# Side-chain choices in a minibinder for a YlbF family regulator

The target is a bacterial regulator of the YlbF family, and the sequence used here may represent just one domain.

Target sequence: METIEKCTEALIQAIQESKEYVRFCQVRDAVRMEPGLRQEINDFRRHVFAVQNAQEPLDMYGEQERLCRDYEEFRKNALVHEFLESELRVCRILQRIMADVAGAVDLDEQEVI

The binder is a 64-residue miniprotein with two helices.

Starting binder sequence: MMSARERRIAYLVRQILRLIEEKERELAELRRGARSEEDEARIRFEEPPGNIQFLALLRELRAA

The two are predicted to dock like this:
């Protein structure tokens, strides 16, 4: 069996068994049981994404402040809070793995042909 | 010779790594300056939006 392939399978299994991923799945399933909650989370995320990726200042002092306040109010719902927190923790695991793997190898990629 | 798919994947991985570095730097700066509850609320607001950008790139990577 190819050693890289075997280690990759082990890494995937470790991620799937991690407390972070298990918790996210539990919270995700709980969110799905609340009518309309997943859609509310998605709608809020789309709005935040649009505001932060705008090429122009839409309303530097008003809209961002309102959005920050709305976010804090939205997070007072315990299930919303746990969804956003558990998702972030899983993403951090993936990001660290990607950075570590890429950092372990020097492909001289700054030399573009 | 790398295939078009391999070139697309390499590009997306590079963009993800750049995003990770930039976001970690930005959050570290915010945390160093935090002095009030208002500052902490701003930090909480900034963490998930950077995560949204990562998730968008991850979706593109899975489609490649």
């Amino acid at each position: 069996m190819e050693t890289i392939e075997k280690c990759t399978e082990a890494l995937i299994q470790a991620i799937q068994e991690s407390k972070e991923y298990v918790r996210f799945c539990q919270v995700r399933d709980a969110v799905r049981m609340e009518p309309g909650l997943r859609q509310e989370i998605n709608d809020f995320r789309r709005h935040v994404f649009a505001v932060q990726n705008a090429q122009e200042p839409l309303d530097m002092y008003g809209e961002q402040e309102r959005l920050c306040r709305d976010y804090e109010e939205f997070r007072k719902n315990a299930l919303v809070h746990e969804f956003l927190e558990s998702e972030l923790r899983v993403c951090r695991i993936l990001q660290r793995i990607m950075a570590d793997v890429a950092g372990a190898v020097d492909l001289d990629e700054q030399e573009v042909i | 010779m790398m295939s078009a798919r391999e070139r697309r994947i390499a590009y997306l991985v590079r963009q993800i790594l750049r995003l990770i570095e930039e976001k970690e730097r930005e959050l570290a700066e915010l945390r160093r300056g935090a002095r009030s509850e208002e500052d902490e609320a701003r930090i909480r607001f900034e963490e998930p939006p950077g995560n949204i950008q990562f998730l968008a790139l991850l979706r593109e990577l899975r489609a490649a």

The site on the target is almost entirely helical. It includes aromatic and aliphatic residues such as V48, F49, Y71, L88 and M98, along with polar and charged ones such as Q52, E72, R92 and Q95.

All structures and outcomes here are computed predictions, and none comes from an experiment. Each candidate is made from, and compared with, the template, meaning the best design so far. Substitutions always refer to the binder.

## 1. I52V

I52, on the binder's second helix, rests against target R45 and F49. Does the I52V candidate gain or lose predicted affinity?

Result: It loses predicted affinity, and I52 stays. The candidate cannot be placed reliably on the target, so contacts offer no explanation.

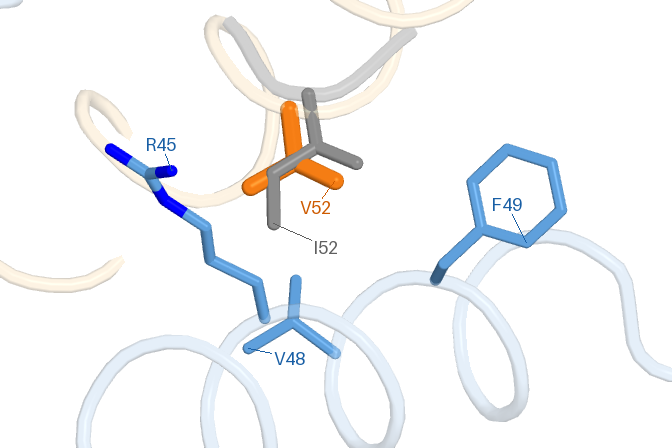
I52V, with the old side chain in gray, the new one in orange, and target R45, V48 and F49 in blue. In every panel, a dashed line is a polar contact in that particular model; the discussion ignores those that don't recur across predictions.

## 2. P49A

Binder P49, in the second helix, touches target V48. Is binding expected to get worse or better with P49A?

Result: Far better, by prediction, and this candidate becomes the template. A49 makes a backbone hydrogen bond to target Q52, while binder Q53 and A56 gain contact with target Q52 and F49, respectively. Removing the rigid proline ring may let this stretch settle closer to the target.

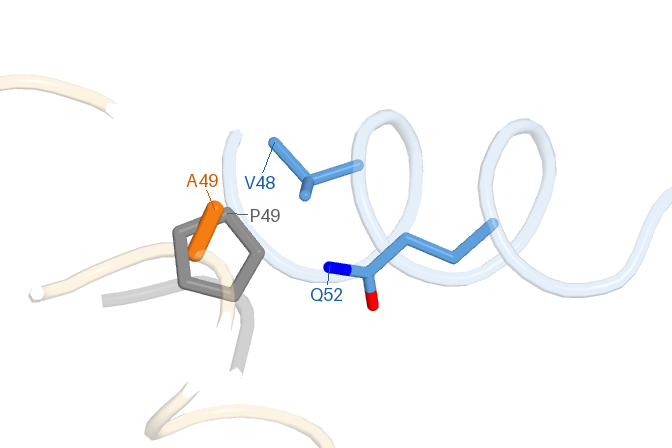
P49A with target V48 and Q52.

## 3. A49L

Binder A49 now has that backbone hydrogen bond to target Q52. Would you call A49L a gain or a loss for predicted binding?

Result: Seemingly a large loss in modelled binding, so alanine stays. The hydrogen bond survives, which suggests that the trouble is too little room for leucine's bulk.

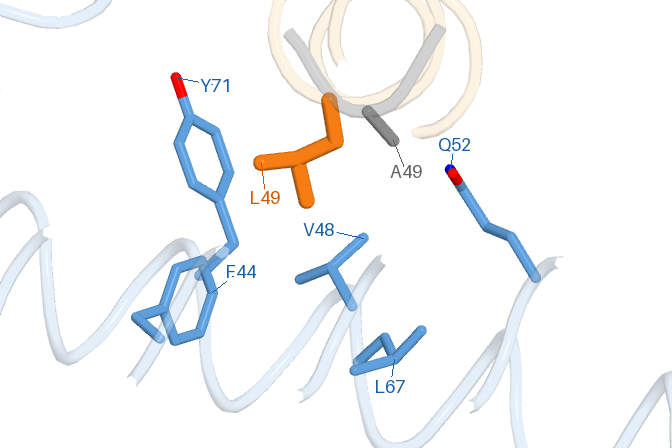
A49L with target F44, V48, Q52, L67 and Y71.

## 4. G33R

G33, in the binder's first helix, has no consistent contact with the target. Does G33R impair predicted binding?

Result: No; predicted binding is about the same, and the template is unchanged. Arginine finds no lasting partner either, probably because this position lies away from the interface.

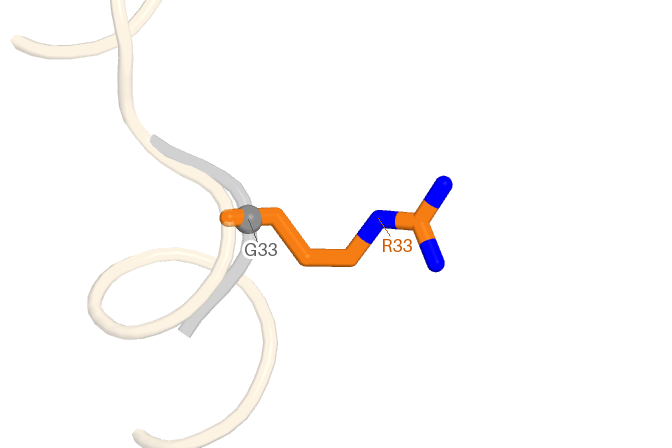
G33R, with no target residue near enough to be drawn.

## 5. F54T

Binder F54, in the second helix, lies against target C91 and Q95. Which is predicted to bind more tightly, the F54T candidate or the template?

Result: The template, by a wide computed margin. Threonine keeps target Q95 but loses C91, and binder L17 parts from target A102. A small polar side chain probably cannot fill the space the ring occupies.

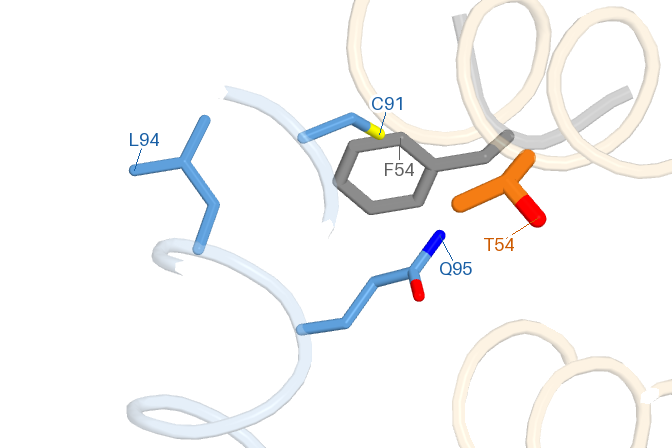
F54T with target C91, L94 and Q95.

## 6. I52Y

In the current template, binder I52 touches target R45, V48 and F49. Does I52Y raise or lower predicted affinity?

Result: It lowers predicted affinity and is set aside. Tyrosine keeps target R45 and V48 but loses F49. Binder Q53 shifts from target Q52 to F49, and binder N51 gains a hydrogen bond to target Q95. Since valine also fares worse, isoleucine's intermediate size and its shape seem to suit this patch.

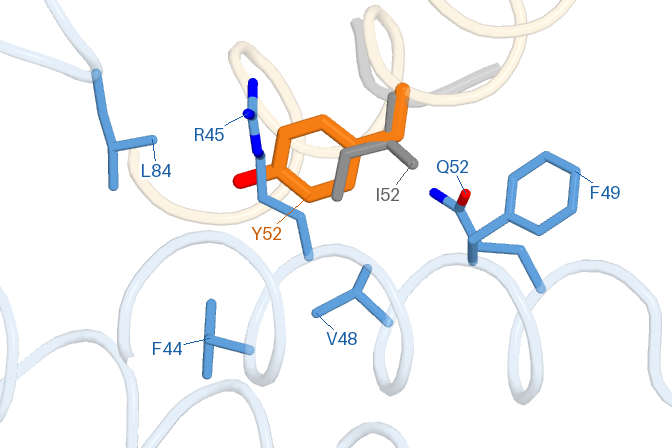
I52Y with nearby target residues, including R45, V48, F49 and Q52.

## 7. N51Y

Binder N51 sits on the second helix against target L88 and C91. Does modelled binding get worse or better with N51Y?

Result: Far worse, in the model, so N51 remains. Tyrosine keeps those neighbours and adds target Q95, so the contacts alone do not explain the drop. The ring may be too bulky here.

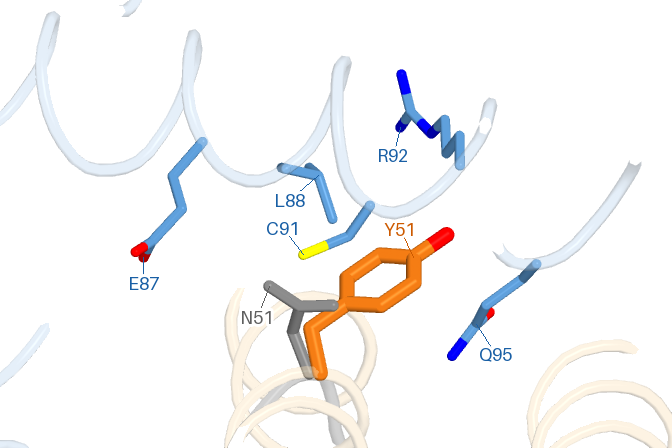
N51Y with target E87, L88, C91, R92 and Q95.

## 8. F54M

This substitution puts a flexible thioether in place of the binder ring that meets target C91 and Q95. Is F54M a gain or a loss for predicted binding?

Result: A large predicted loss, and F54 stays. Methionine touches the same residues. Binder I20 and L58 gain contact with target M98, while binder N51 leaves target L88 and hydrogen bonds to Q95. Together with F54T, this suggests a need for a broad, rigid ring that hydrophobicity alone cannot meet.

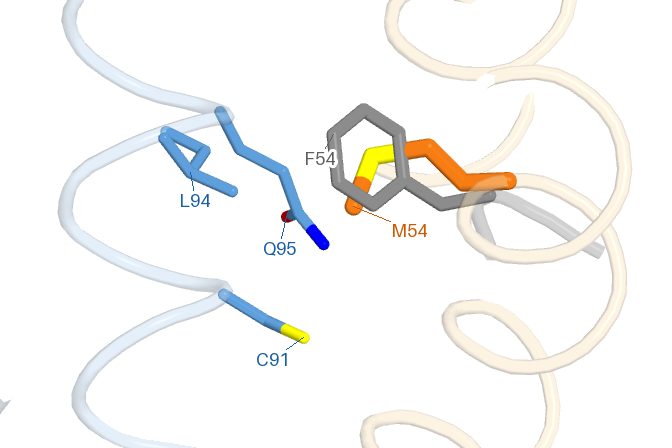
F54M with target C91, L94 and Q95.

## 9. L17M

L17, on the binder's first helix, nestles against target M98, A99 and A102. Does L17M impair predicted binding?

Result: Yes, predicted binding is impaired, and leucine is kept. Methionine retains target M98 and A99 but loses A102. A branched side chain may cover this patch better.

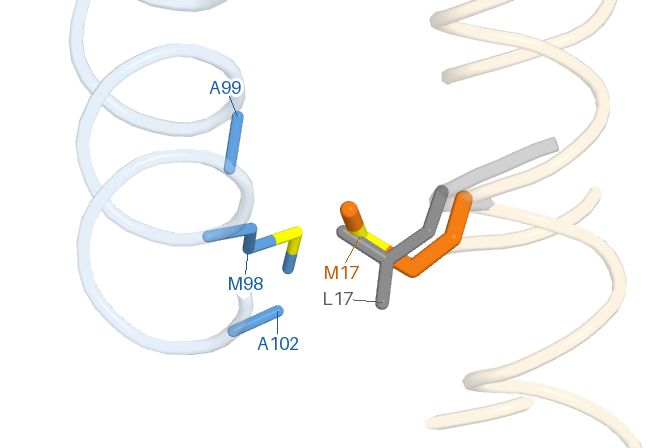
L17M with target M98, A99 and A102.

## 10. L17N

Here a polar amide replaces the same leucine beside target M98, A99 and A102. Which should bind more tightly, the L17N candidate or the template?

Result: The template, according to the prediction. Asparagine only grazes those residues. Both substitutions at this position point to a preference for leucine's nonpolar, branched shape.

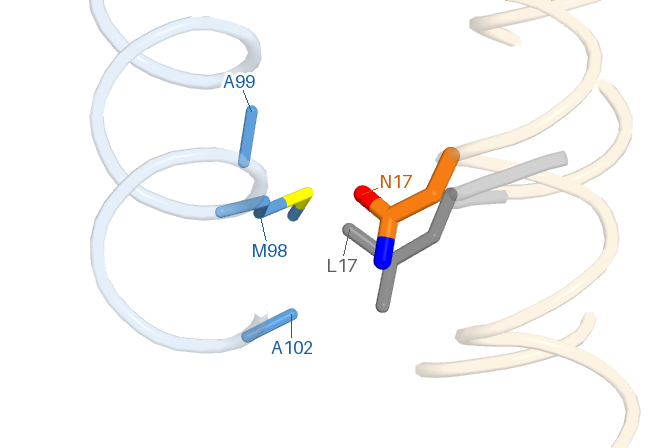
L17N with target M98, A99 and A102.

## 11. L27W

Binder L27, in the first helix, just brushes target R92. Does the L27W candidate gain or lose predicted affinity?

Result: It loses a great deal of predicted affinity, so L27 stays. No dependable bound arrangement emerges. The large indole might crowd the interface or the binder's own fold, but that is conjecture.

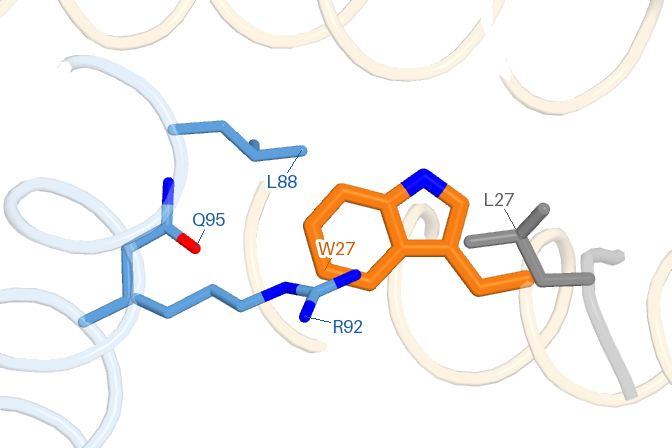
L27W with target L88, R92 and Q95.

## 12. F45D

Binder F45, on the second helix, sits among target V48, L67, C68 and Y71. Is binding expected to get worse or better with F45D?

Result: Far worse, by prediction, and F45 is retained. The model finds no trustworthy placement for this candidate. Aspartate probably gives up the ring's packing while bringing a charge into largely nonpolar surroundings.

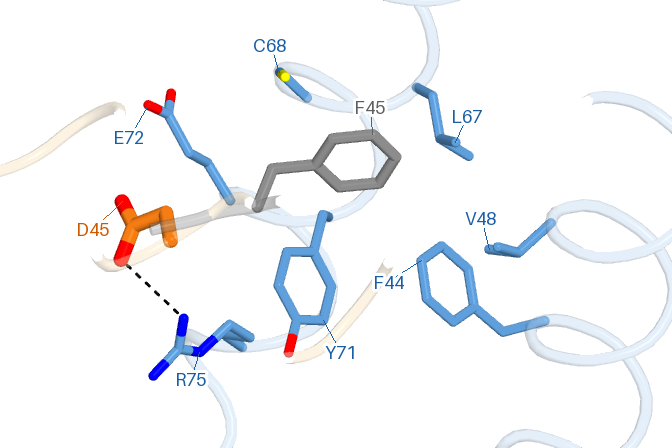
F45D with surrounding target residues, including V48, L67, C68 and Y71.

## 13. P48L

Binder P48, in the second helix, contacts target Y71. Would you expect P48L to be a gain or a loss for binding?

Result: Seemingly a gain in predicted binding, and P48L joins P49A in the template. Leucine keeps target Y71 and also reaches F44 and L84. It probably fills a hydrophobic recess that proline cannot reach, and it may steady the helix too.

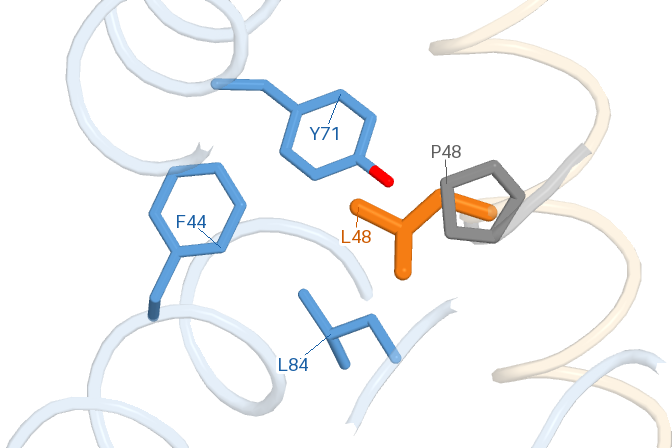
P48L with target F44, Y71 and L84.

## 14. A56V

Binder A56, further along the second helix, touches target F49. Does A56V impair predicted binding?

Result: No; predicted binding is left intact, and the template keeps alanine. Valine meets the same target ring, and its extra bulk apparently adds little.

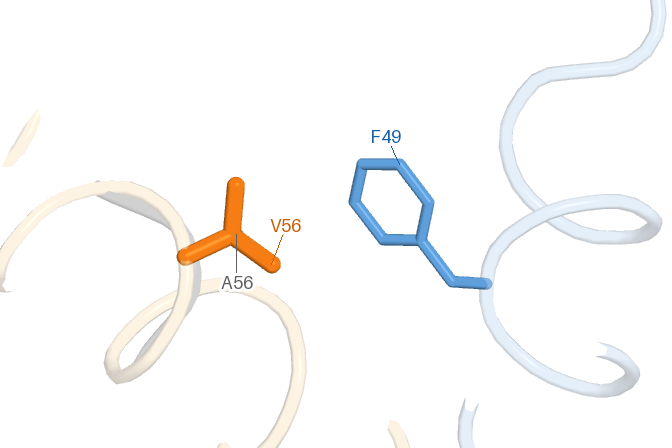
A56V with target F49.

## 15. R44W

Binder R44, in the second helix, forms a salt bridge with target E72 but also lies near the positive target R75. Which is predicted to bind more tightly, the R44W candidate or the template?

Result: The template is predicted to bind more tightly. Tryptophan hydrogen bonds to target Y71 and lies against Y71, R75, H81, E85 and L88. Binder R14, K23 and E47 also gain contacts with target I113, Q95 and L88, respectively. However, the salt bridge disappears and binder F45 loses target V48, and these losses may outweigh the additions.

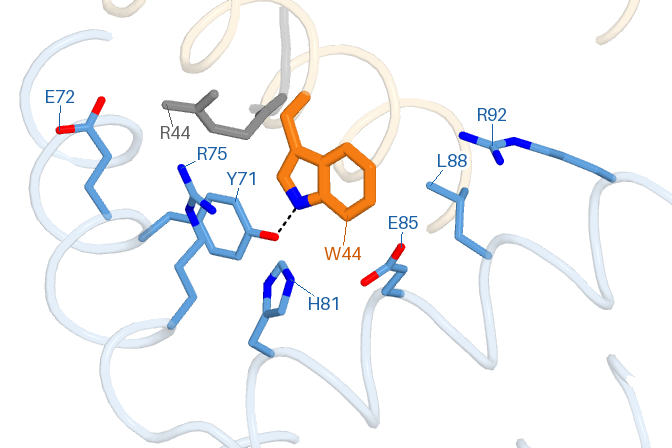
R44W with target Y71, E72, R75, H81, E85, L88 and R92.

## 16. E47D

Binder E47, on the second helix, makes a salt bridge with target R92. Does E47D raise or lower predicted affinity?

Result: Neither; predicted affinity is essentially unchanged, and E47 stays. Aspartate preserves the bridge and touches target L88, while binder R42 pairs with target E65. Either acidic side chain seems able to serve here.

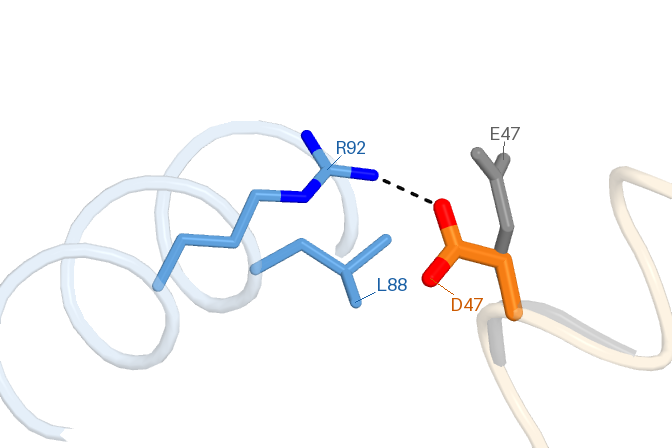
E47D with target L88 and R92.

## 17. A49G

In the current template, binder A49 rests against target Q52. Does modelled binding get worse or better with A49G?

Result: Most likely neither, in the model, so alanine remains. Glycine makes a backbone hydrogen bond to target Q52. Set beside proline and leucine, this suggests that the position needs a small residue with an unhindered backbone.

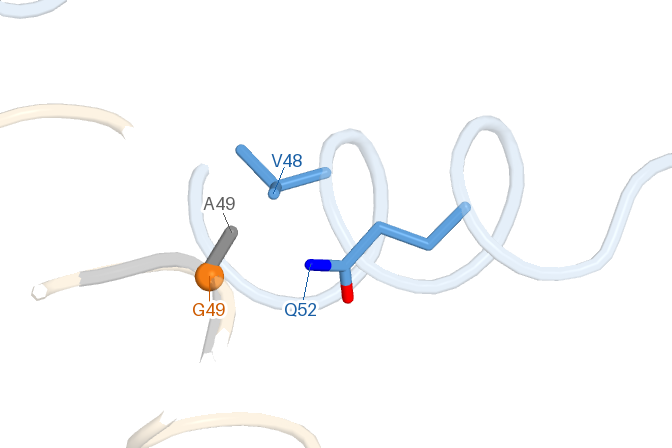
A49G with target V48 and Q52.

## 18. E38Q

Binder E38, early in the second helix, lies near target E65, which is also negative. Is E38Q a gain or a loss for predicted binding?

Result: Seemingly neither; the prediction is a wash, and E38 is kept. Glutamine removes the like-charge pairing but forms no stable contact. Any repulsion here is probably weak.

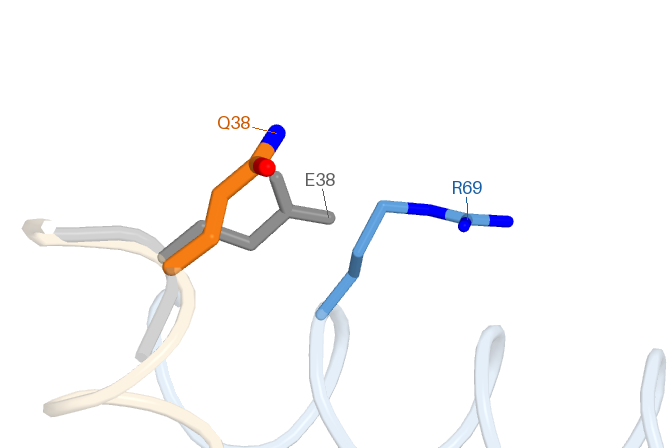
E38Q with target R69.

## 19. A10R

Binder A10, in the first helix, has no regular partner on the target. Does A10R impair predicted binding?

Result: No; predicted binding is about the same, and the substitution is not carried forward. Arginine reaches target V112, near the end of that chain, but this peripheral contact appears to add little.

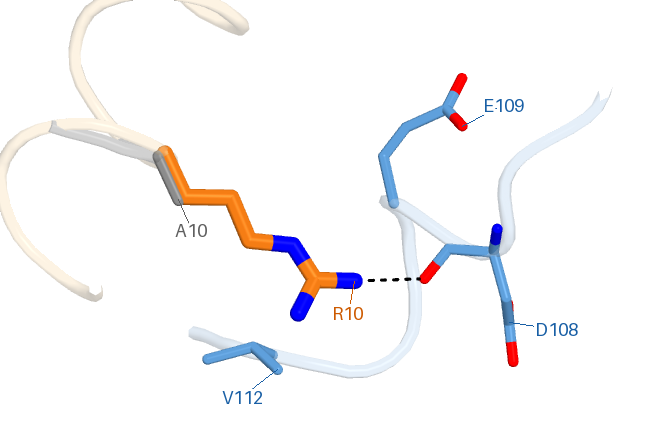
A10R with target D108, E109 and V112.

## The best design

The best design carries P48L/P49A. It is predicted to bind far better than the starting design, and its interface is modelled with confidence.

Final binder sequence: MMSARERRIAYLVRQILRLIEEKERELAELRRGARSEEDEARIRFEELAGNIQFLALLRELRAA

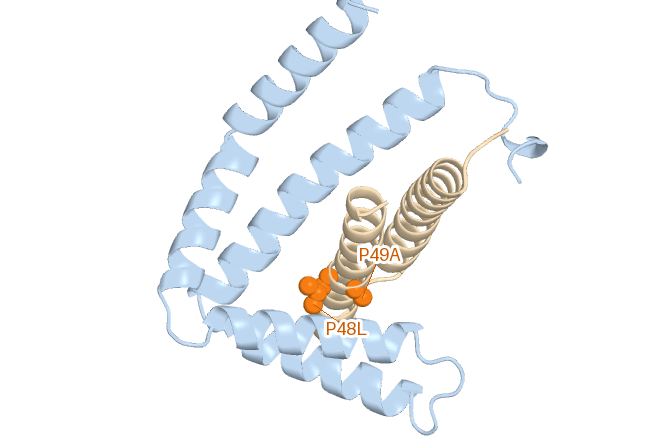
The whole final complex, with the target in pale blue, the binder in pale orange and the P48L/P49A side chains as orange spheres.

## What this target wants from a binder

The predictions favor a mostly nonpolar interface led by the binder's second helix. They favor phenylalanine at 45 against target V48, L67, C68 and Y71, leucine at 48 against target F44, Y71 and L84, isoleucine at 52 against target R45, V48 and F49, and phenylalanine at 54 against target C91, Q95 and M98. On the first helix, leucine at 17 suits the target surface around M98 and A102.

They also favor alanine or glycine at binder position 49, beside target Q52, and keeping binder R44 opposite target E72. Either acidic residue serves at binder position 47, facing target R92.

The predictions argue against proline at binder positions 48 and 49, bulky replacements at 27, 49 and 51, and small polar or charged residues at 17, 45 and 54. Even nonpolar substitutions fare worse at 17, 52 and 54, so matching the target's shape appears to matter more than simply adding contacts.